A tryptophan lies near one end of the binding site on the target, an HTH araC/xylS-type domain-containing protein from Actinomycetes. From it, a leucine-rich helical surface runs toward a cluster of arginine and lysine side chains, with a neighboring helix adding further leucines and charged residues along one flank.

The target sequence is: MLSTAVRDLASDGAMSRPLKRSALRHALSALLIQLVSWHRGQEDFAELPPAFRDFRRLVERRFADWHDVSDYAAALGWSPRTLARASRLARGVTPKKVIDERLLLEARRLLVQTDLPVHSIGDRIGFDDPSNFTAWFRRQAGHTPSEFRAAHGHTSGADR

The starting design, an 83-residue helical minibinder, is: SPMKDFFKRQVRKIVERYGDPDLIAEAWPELAEQVEDILRENGLNKVADKVAERFKEAKERAKNPQELLDAFENILMELIELL

Modelled complex:
Amino acid sequence: MLSTAVRDLASDGAMSRPLKRSALRHALSALLIQLVSWHRGQEDFAELPPAFRDFRRLVERRFADWHDVSDYAAALGWSPRTLARASRLARGVTPKKVIDERLLLEARRLLVQTDLPVHSIGDRIGFDDPSNFTAWFRRQAGHTPSEFRAAHGHTSGADR
Amino acid sequence: SPMKDFFKRQVRKIVERYGDPDLIAEAWPELAEQVEDILRENGLNKVADKVAERFKEAKERAKNPQELLDAFENILMELIELL
Repeated sequence: MLSTAVRDLASDGAMSRPLKRSALRHALSALLIQLVSWHRGQEDFAELPPAFRDFRRLVERRFADWHDVSDYAAALGWSPRTLARASRLARGVTPKKVIDERLLLEARRLLVQTDLPVHSIGDRIGFDDPSNFTAWFRRQAGHTPSEFRAAHGHTSGADR
Repeated sequence: SPMKDFFKRQVRKIVERYGDPDLIAEAWPELAEQVEDILRENGLNKVADKVAERFKEAKERAKNPQELLDAFENILMELIELL
């Protein structure tokens, strides 16, 4: 009698083991993306150098439009060298790295949480050529957007 | 905090729905890599170091897959508290 109820929970109508593994990895990725995004919003800008604080705010507003450090430096009224110094002092990384981190987080979010085609994701975050988006993503993440989605996304293959 | 409680509830839901001990044990390297990679990609290197050490310690200490499942849940709870 009890085994019938347990058998229903483990029925063939649930998930195969490979599908359950994929669903686990998807759920973990969605959690981690949300957690990191929430943490970014918690950051206390008061302790950051003023120059870097202004840069971080601008990245949050413009990352989907502006991929080049020069755009940010120009809008802030700074030389690229001044921005590089501010970024090094504040975070120990280049300004380009800060921009790429934000872009990669958004790309992963869209790949995991939506069914948007890969080329549409690239376009949405400011890549005007799908091959440039794929090459950039591979450099940042070590695999293609399609490979990442296959491992972590919820989609059943709408776009590869 | 209310947001930390929300994230902890999400961890419990993941474990409830997908927390097969044998599956967790088989996927352990991939799960550890997922957590470490997103933390480092977002500049959280000290947190990533701590979490990676927790995954390594759990792998070395666990006597069975159930202990790995328990460790997986605990590591994610600890990650939320560190942030």

All structures described here are computed models, and the changes in binding are predictions that no experiment has tested.

At the start, binder helix 1 lies along the target from Ala23 to Trp38. Helix 2 runs from the target's Arg17 and Arg21, past Leu28 and Leu32, to Arg108, while helix 4 and the binder's tail meet target Leu28, Leu35 and His39. Each round introduces mutations into the parent, the best binder so far.

## Round 1: Leu23Glu + Glu26Val + Leu83Phe

Leu23Glu + Glu26Val + Leu83Phe leaves predicted binding essentially unchanged. The new Glu23 forms a salt bridge with target Arg21, but binder Glu30 loses its own bridge to that residue, and Val26 cannot keep the one to target Arg17. Phe83 meets target Leu35 and His39, as leucine did. Gains and losses may cancel, and the starting design remains the parent.

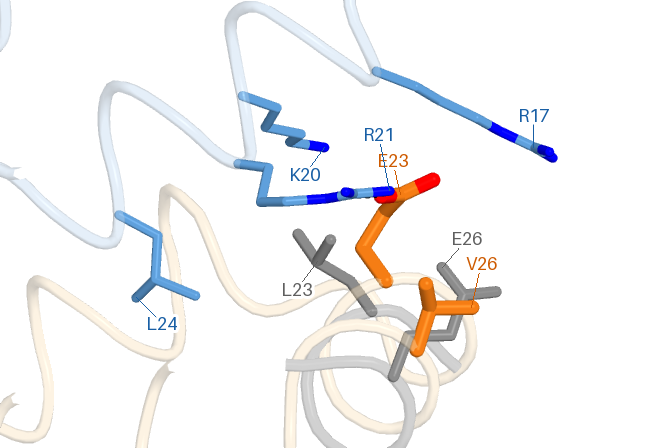
Leu23Glu + Glu26Val beside target Arg17, Lys20, Arg21 and Leu24, with old side chains in gray, new ones in orange and target residues in blue. In every panel, a dashed line is a polar contact in that particular model; the text goes by what most predictions agree on, which may be fewer bonds.

## Round 2: Leu83Met

Leu83Met is predicted to be beneficial. The binder's terminal residue keeps its contacts with target Leu35 and His39, reaches Val36, and gains a backbone hydrogen bond to His39. Flexible, unbranched methionine probably follows this surface more closely than leucine. Although binder Gln34 loses a hydrogen bond to target Arg25, the mutation is carried forward.

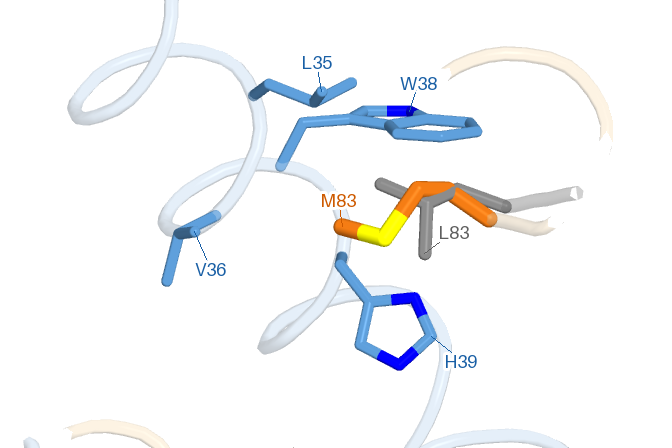
Leu83Met with target Leu35, Val36, Trp38 and His39.

## Round 3: Tyr18His + Ala27Ile + Ile38Phe

Tyr18His + Ala27Ile + Ile38Phe gives a better predicted binder. On helix 2, Ile38 touched only target Leu32 and Ile33, whereas the phenyl ring also reaches Val36, Leu105 and Arg108, spanning two target helices. Binder Ile27 rests against target Arg21, which alanine hardly reached, and His18 keeps target Ala23 and Leu24 while giving up Lys20 and Ala27. The ring's broader nonpolar contact is a plausible contributor, but this round cannot separate the mutations. All three enter the parent.

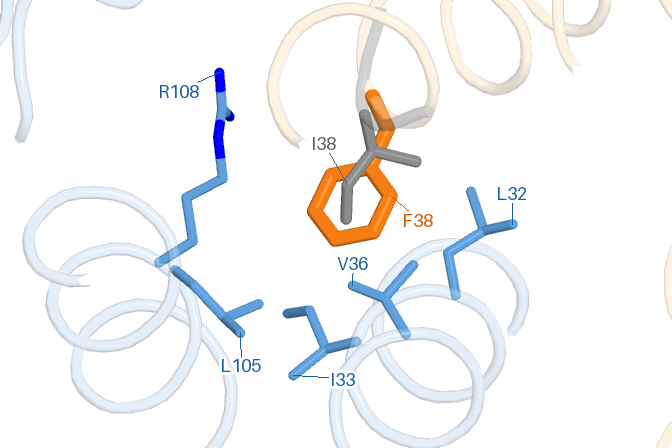
Ile38Phe with target Leu32, Ile33, Val36, Leu105 and Arg108.

## Round 4: Ile27Met

With Ile27Met, predicted binding is improved. This helix 2 side chain still lies against target Arg21 and now extends to Leu24, suggesting that a longer nonpolar chain can link the basic patch to the leucine surface. A hydrogen bond from binder Gln34 to target Arg25, regained in round 3, disappears again. Met27 is retained.

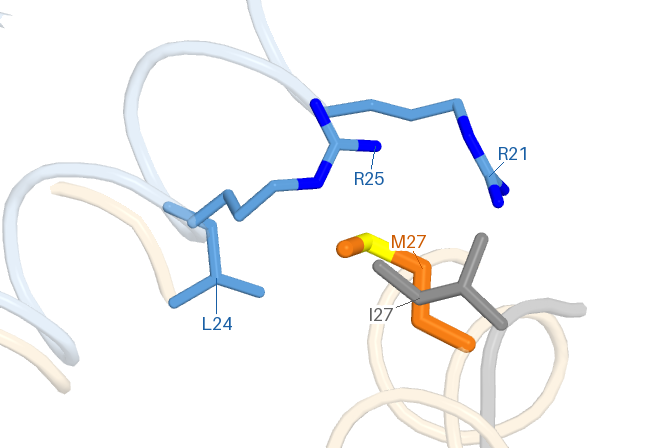
Ile27Met near target Arg21, Leu24 and Arg25.

## Round 5: Phe38Tyr + Leu44Phe + Met83Ile

Phe38Tyr + Leu44Phe + Met83Ile is predicted to be strongly deleterious. Tyr38 stays on target Leu32, Ile33 and Val36 but loses Leu105 and Arg108, and binder Glu41 parts from target Leu104. Phe44, in a binder loop, gains contact with target Val36 as Ile83 gives it up. The tyrosine hydroxyl may be poorly accommodated between the target helices, though the other mutations could share the blame. The parent is kept.

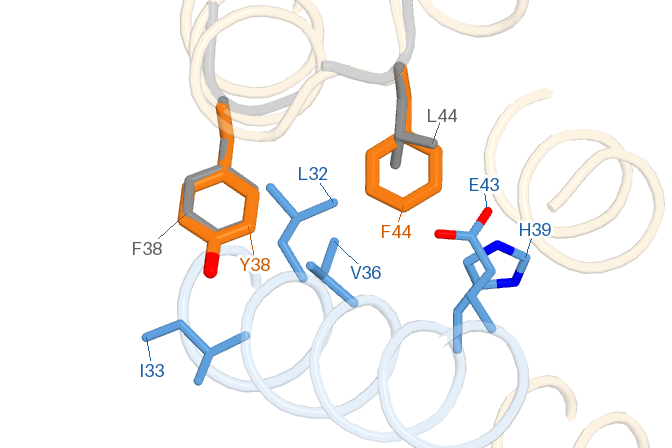
Phe38Tyr + Leu44Phe, with the old binder superposed on the new pose, near target Leu32, Ile33, Val36, His39 and Glu43.

## Round 6: Asn42Phe

Asn42Phe yields a much poorer predicted binder and is discarded. Asparagine, late in helix 2, touched only target Val36, while phenylalanine adds Glu101, Leu104, Leu105 and Arg108. Binder Phe38, however, loses target Leu105. The two rings may compete for the same space, so that added contacts come at the expense of a better existing fit.

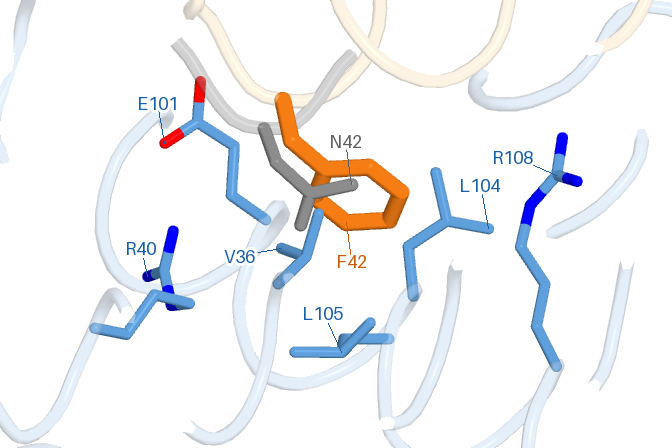
Asn42Phe among target Val36, Arg40, Glu101, Leu104, Leu105 and Arg108.

## Round 7: Leu76Met

Leu76Met is predicted to be neutral. Either side chain reaches from helix 4 to target Leu28, although binder Phe72 loses its contact with that leucine in the mutant. Methionine finds no new partner here, and the parent keeps Leu76.

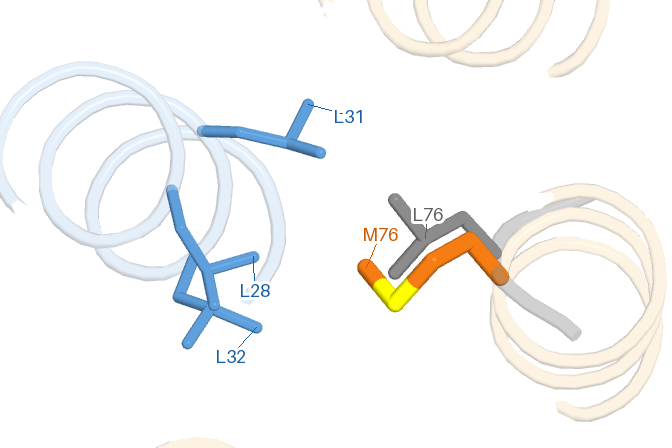
Leu76Met beside target Leu28, Leu31 and Leu32.

## Round 8: Glu41Trp

Glu41Trp is expected to hurt binding. The helix 2 glutamate lay against target Leu104 and formed a salt bridge with Arg108. Tryptophan still touches Arg108 and reaches target His143 and Phe148, but it offers no negative charge, and binder Phe38 again loses target Leu105. The new aromatic contacts apparently fail to repay these losses, and Glu41 stays.

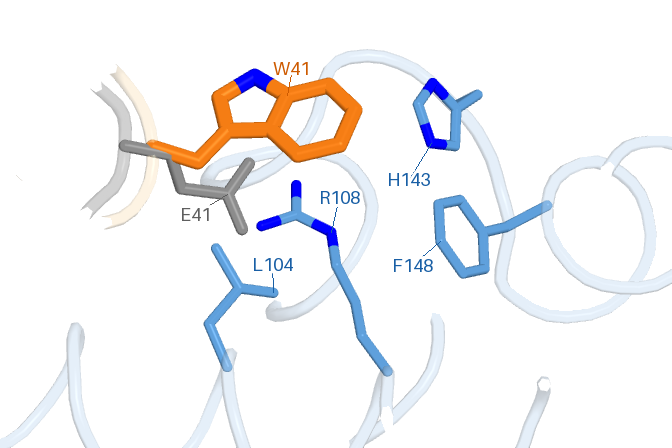
Glu41Trp with target Leu104, Arg108, His143 and Phe148.

## Round 9: Ser1Asn

Predicted binding is unchanged by Ser1Asn. The binder's first residue only grazes target Trp38 with either polar side chain, so there seems little to gain or lose. The mutation is not adopted.

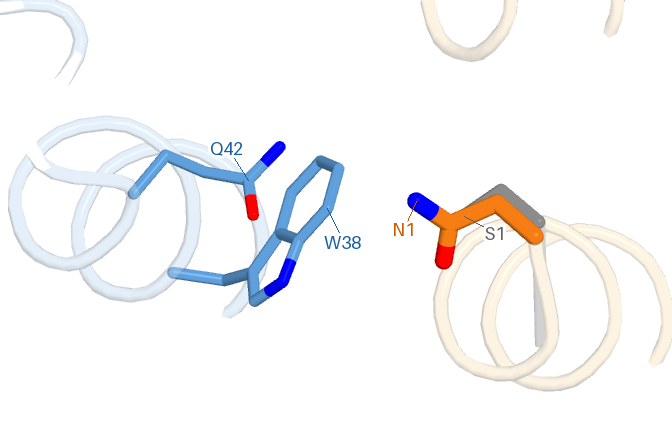
Ser1Asn near target Trp38 and Gln42.

## Round 10: Phe7Glu + Asp20Glu + Leu31Glu

Phe7Glu + Asp20Glu + Leu31Glu is predicted to be harmless overall. On helix 1, Glu7 keeps target Leu35 but loses the ring's contacts with Gln34 and Trp38. Glu20 adds a salt bridge to target Lys20, and Glu31 exchanges target Leu24 for Leu28 and a bridge to Arg25. Binder Gln34 and Val35 both lose target Leu28. Better charge pairing may offset the lost nonpolar contact, and the parent stands.

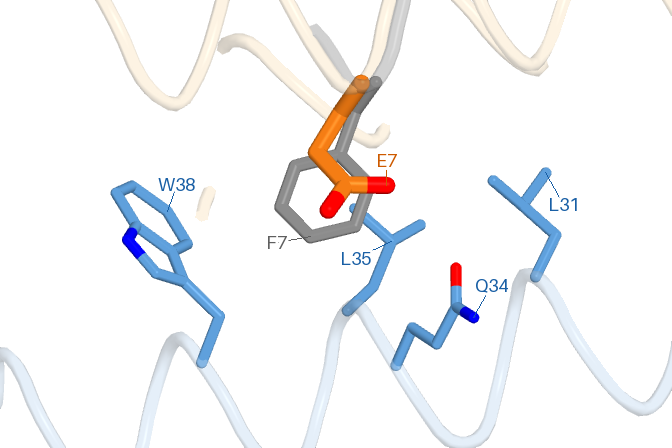
Phe7Glu with target Leu31, Gln34, Leu35 and Trp38.

## Round 11: Lys4Trp

Lys4Trp is expected neither to help nor to hurt. Near the start of helix 1, lysine already lies against target Trp38, and the indole takes over that contact without finding another partner. The parent retains lysine.

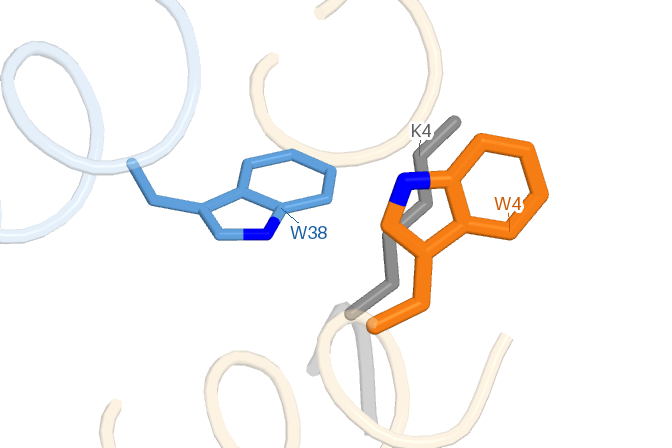
Lys4Trp beside target Trp38.

## Round 12: Ile14Val + Asp20Glu + Met27Leu

Predicted binding is reduced by Ile14Val + Asp20Glu + Met27Leu. The shorter Val14 keeps target Ala27 but loses Leu31, and binder Leu27 keeps target Arg21 but loses Leu24. Glu20 pairs with target Lys20 in place of Arg17, and the bridge from binder Glu30 to target Arg25 is lost. Shorter nonpolar reach would be consistent with round 4, but no single cause is isolated. None of these mutations is kept.

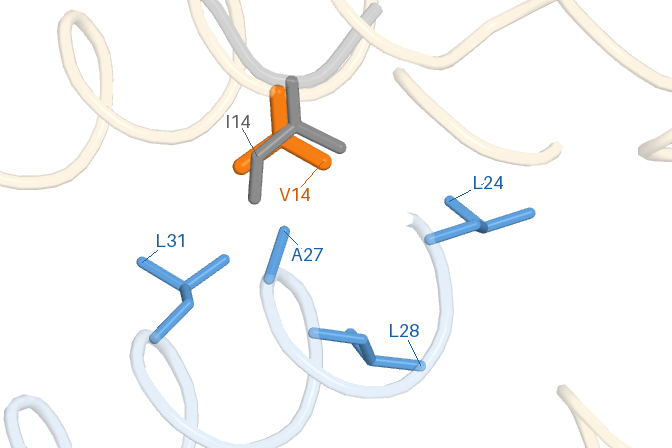
Ile14Val near target Leu24, Ala27, Leu28 and Leu31.

## Round 13: Phe38Val

Phe38Val is predicted to be harmful. Valine touches only target Leu32, abandoning Ile33, Val36, Leu105 and Arg108, and binder Met83 loses its backbone hydrogen bond to target His39. This single mutation isolates the value of Phe38, which probably lies in being large enough to span both target helices. Phenylalanine remains.

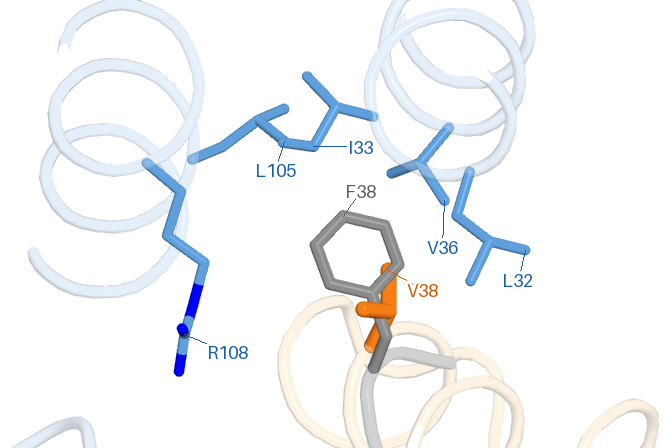
Phe38Val with target Leu32, Ile33, Val36, Leu105 and Arg108.

## Round 14: Val35Ile

Val35Ile gives a predicted binder on a par with the parent. Both side chains sit against target Leu28 and Leu32, so the larger one adds no partner. Binder Gln34 loses its hydrogen bond to the backbone of target Arg25, and Phe72 loses target Leu28, without evident net cost. Valine is kept.

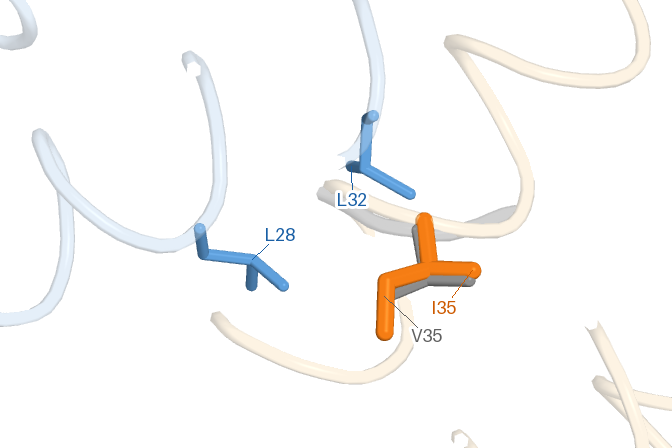
Val35Ile beside target Leu28 and Leu32.

## Round 15: Phe6Tyr + Phe7Leu + Phe38Tyr

Phe6Tyr + Phe7Leu + Phe38Tyr is expected to hurt binding severely and is rejected. On helix 1, Tyr6 gains a hydrogen bond to target Gln34, and Leu7 preserves the partners of phenylalanine. As in round 5, Tyr38 loses target Leu105 and Arg108 and binder Glu41 leaves target Leu104, this time also losing its salt bridge to Arg108. The recurrence points toward the hydroxyl of Tyr38, although that mutation is not tested alone.

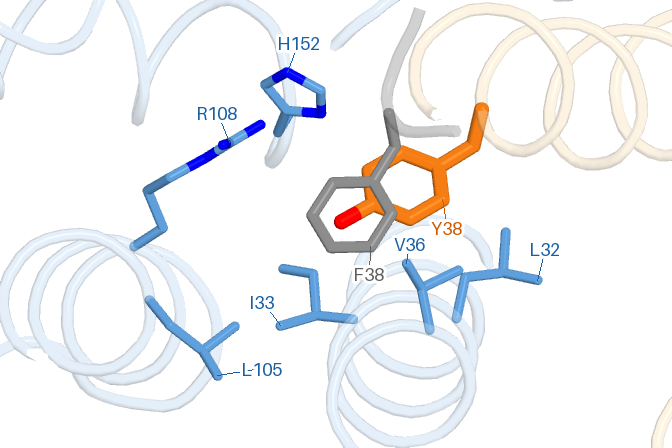
Phe38Tyr among target Leu32, Ile33, Val36, Leu105, Arg108 and His152.

## Round 16: Gln10Glu

Gln10Glu has a neutral predicted effect. This helix 1 position only brushes target Leu31 before and after, and the new charge forms no salt bridge with the target. The parent is unaltered.

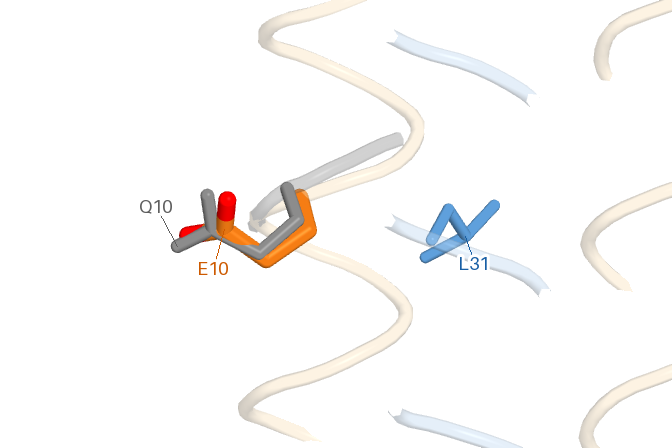
Gln10Glu near target Leu31.

## Round 17: Val11Gln

Val11Gln leaves predicted binding about the same. Both residues make only marginal contact from helix 1 to target Leu31, which may explain why a polar replacement is tolerated. Binder Leu76 loses target Leu28 without apparent penalty, and the mutation is not carried forward.

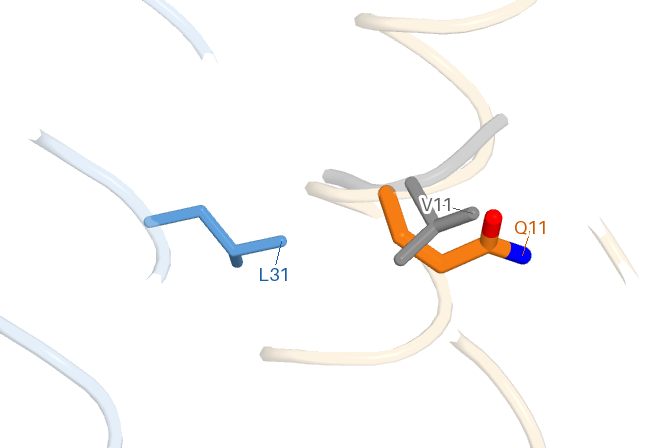
Val11Gln near target Leu31.

## The resulting design and the target's preferences

The best design is the parent established in round 4, which carries Tyr18His + Ala27Met + Ile38Phe + Leu83Met relative to the start. It is a far better predicted binder than the starting design, and its interface is modeled with confidence.

Its sequence is: SPMKDFFKRQVRKIVERHGDPDLIAEMWPELAEQVEDFLRENGLNKVADKVAERFKEAKERAKNPQELLDAFENILMELIELM

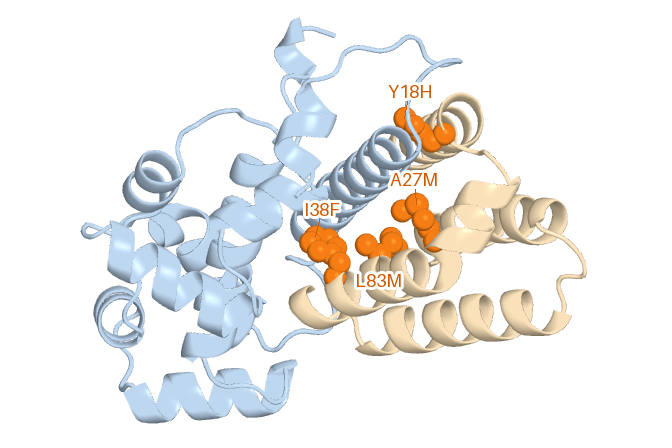
The whole final complex, with the target in pale blue, the binder in pale orange and the side chains that differ from the start as orange spheres.

The predictions favor a binder that covers the target's leucine-rich helix and reaches across to Leu105 and Arg108. Phenylalanine at binder position 38 does this best among the residues tried. Beside it, the models prefer an acidic residue at 41, paired with target Arg108, and the compact asparagine at 42. Long, flexible methionines are favored at 27, against target Arg21 and Leu24, and at 83, against target Leu35, Val36 and His39, although methionine offers no predicted advantage at 76.

Nonpolar binder residues at 14, 35, 76, 79 and 80 complete the modeled core, while acidic residues at 20, 26 and 30 face the target's basic patch. Rearranging those charges brings no net predicted gain in the combinations tried, and binder positions 1, 4, 10 and 11 each tolerate the substitution made there. The predictions argue against a small side chain at 38 and against bulky aromatics at 41 or 42, which cost binder Phe38 its contact with target Leu105. On the less direct evidence of combined mutations, they also disfavor tyrosine at 38 and shorter side chains at 14 and 27.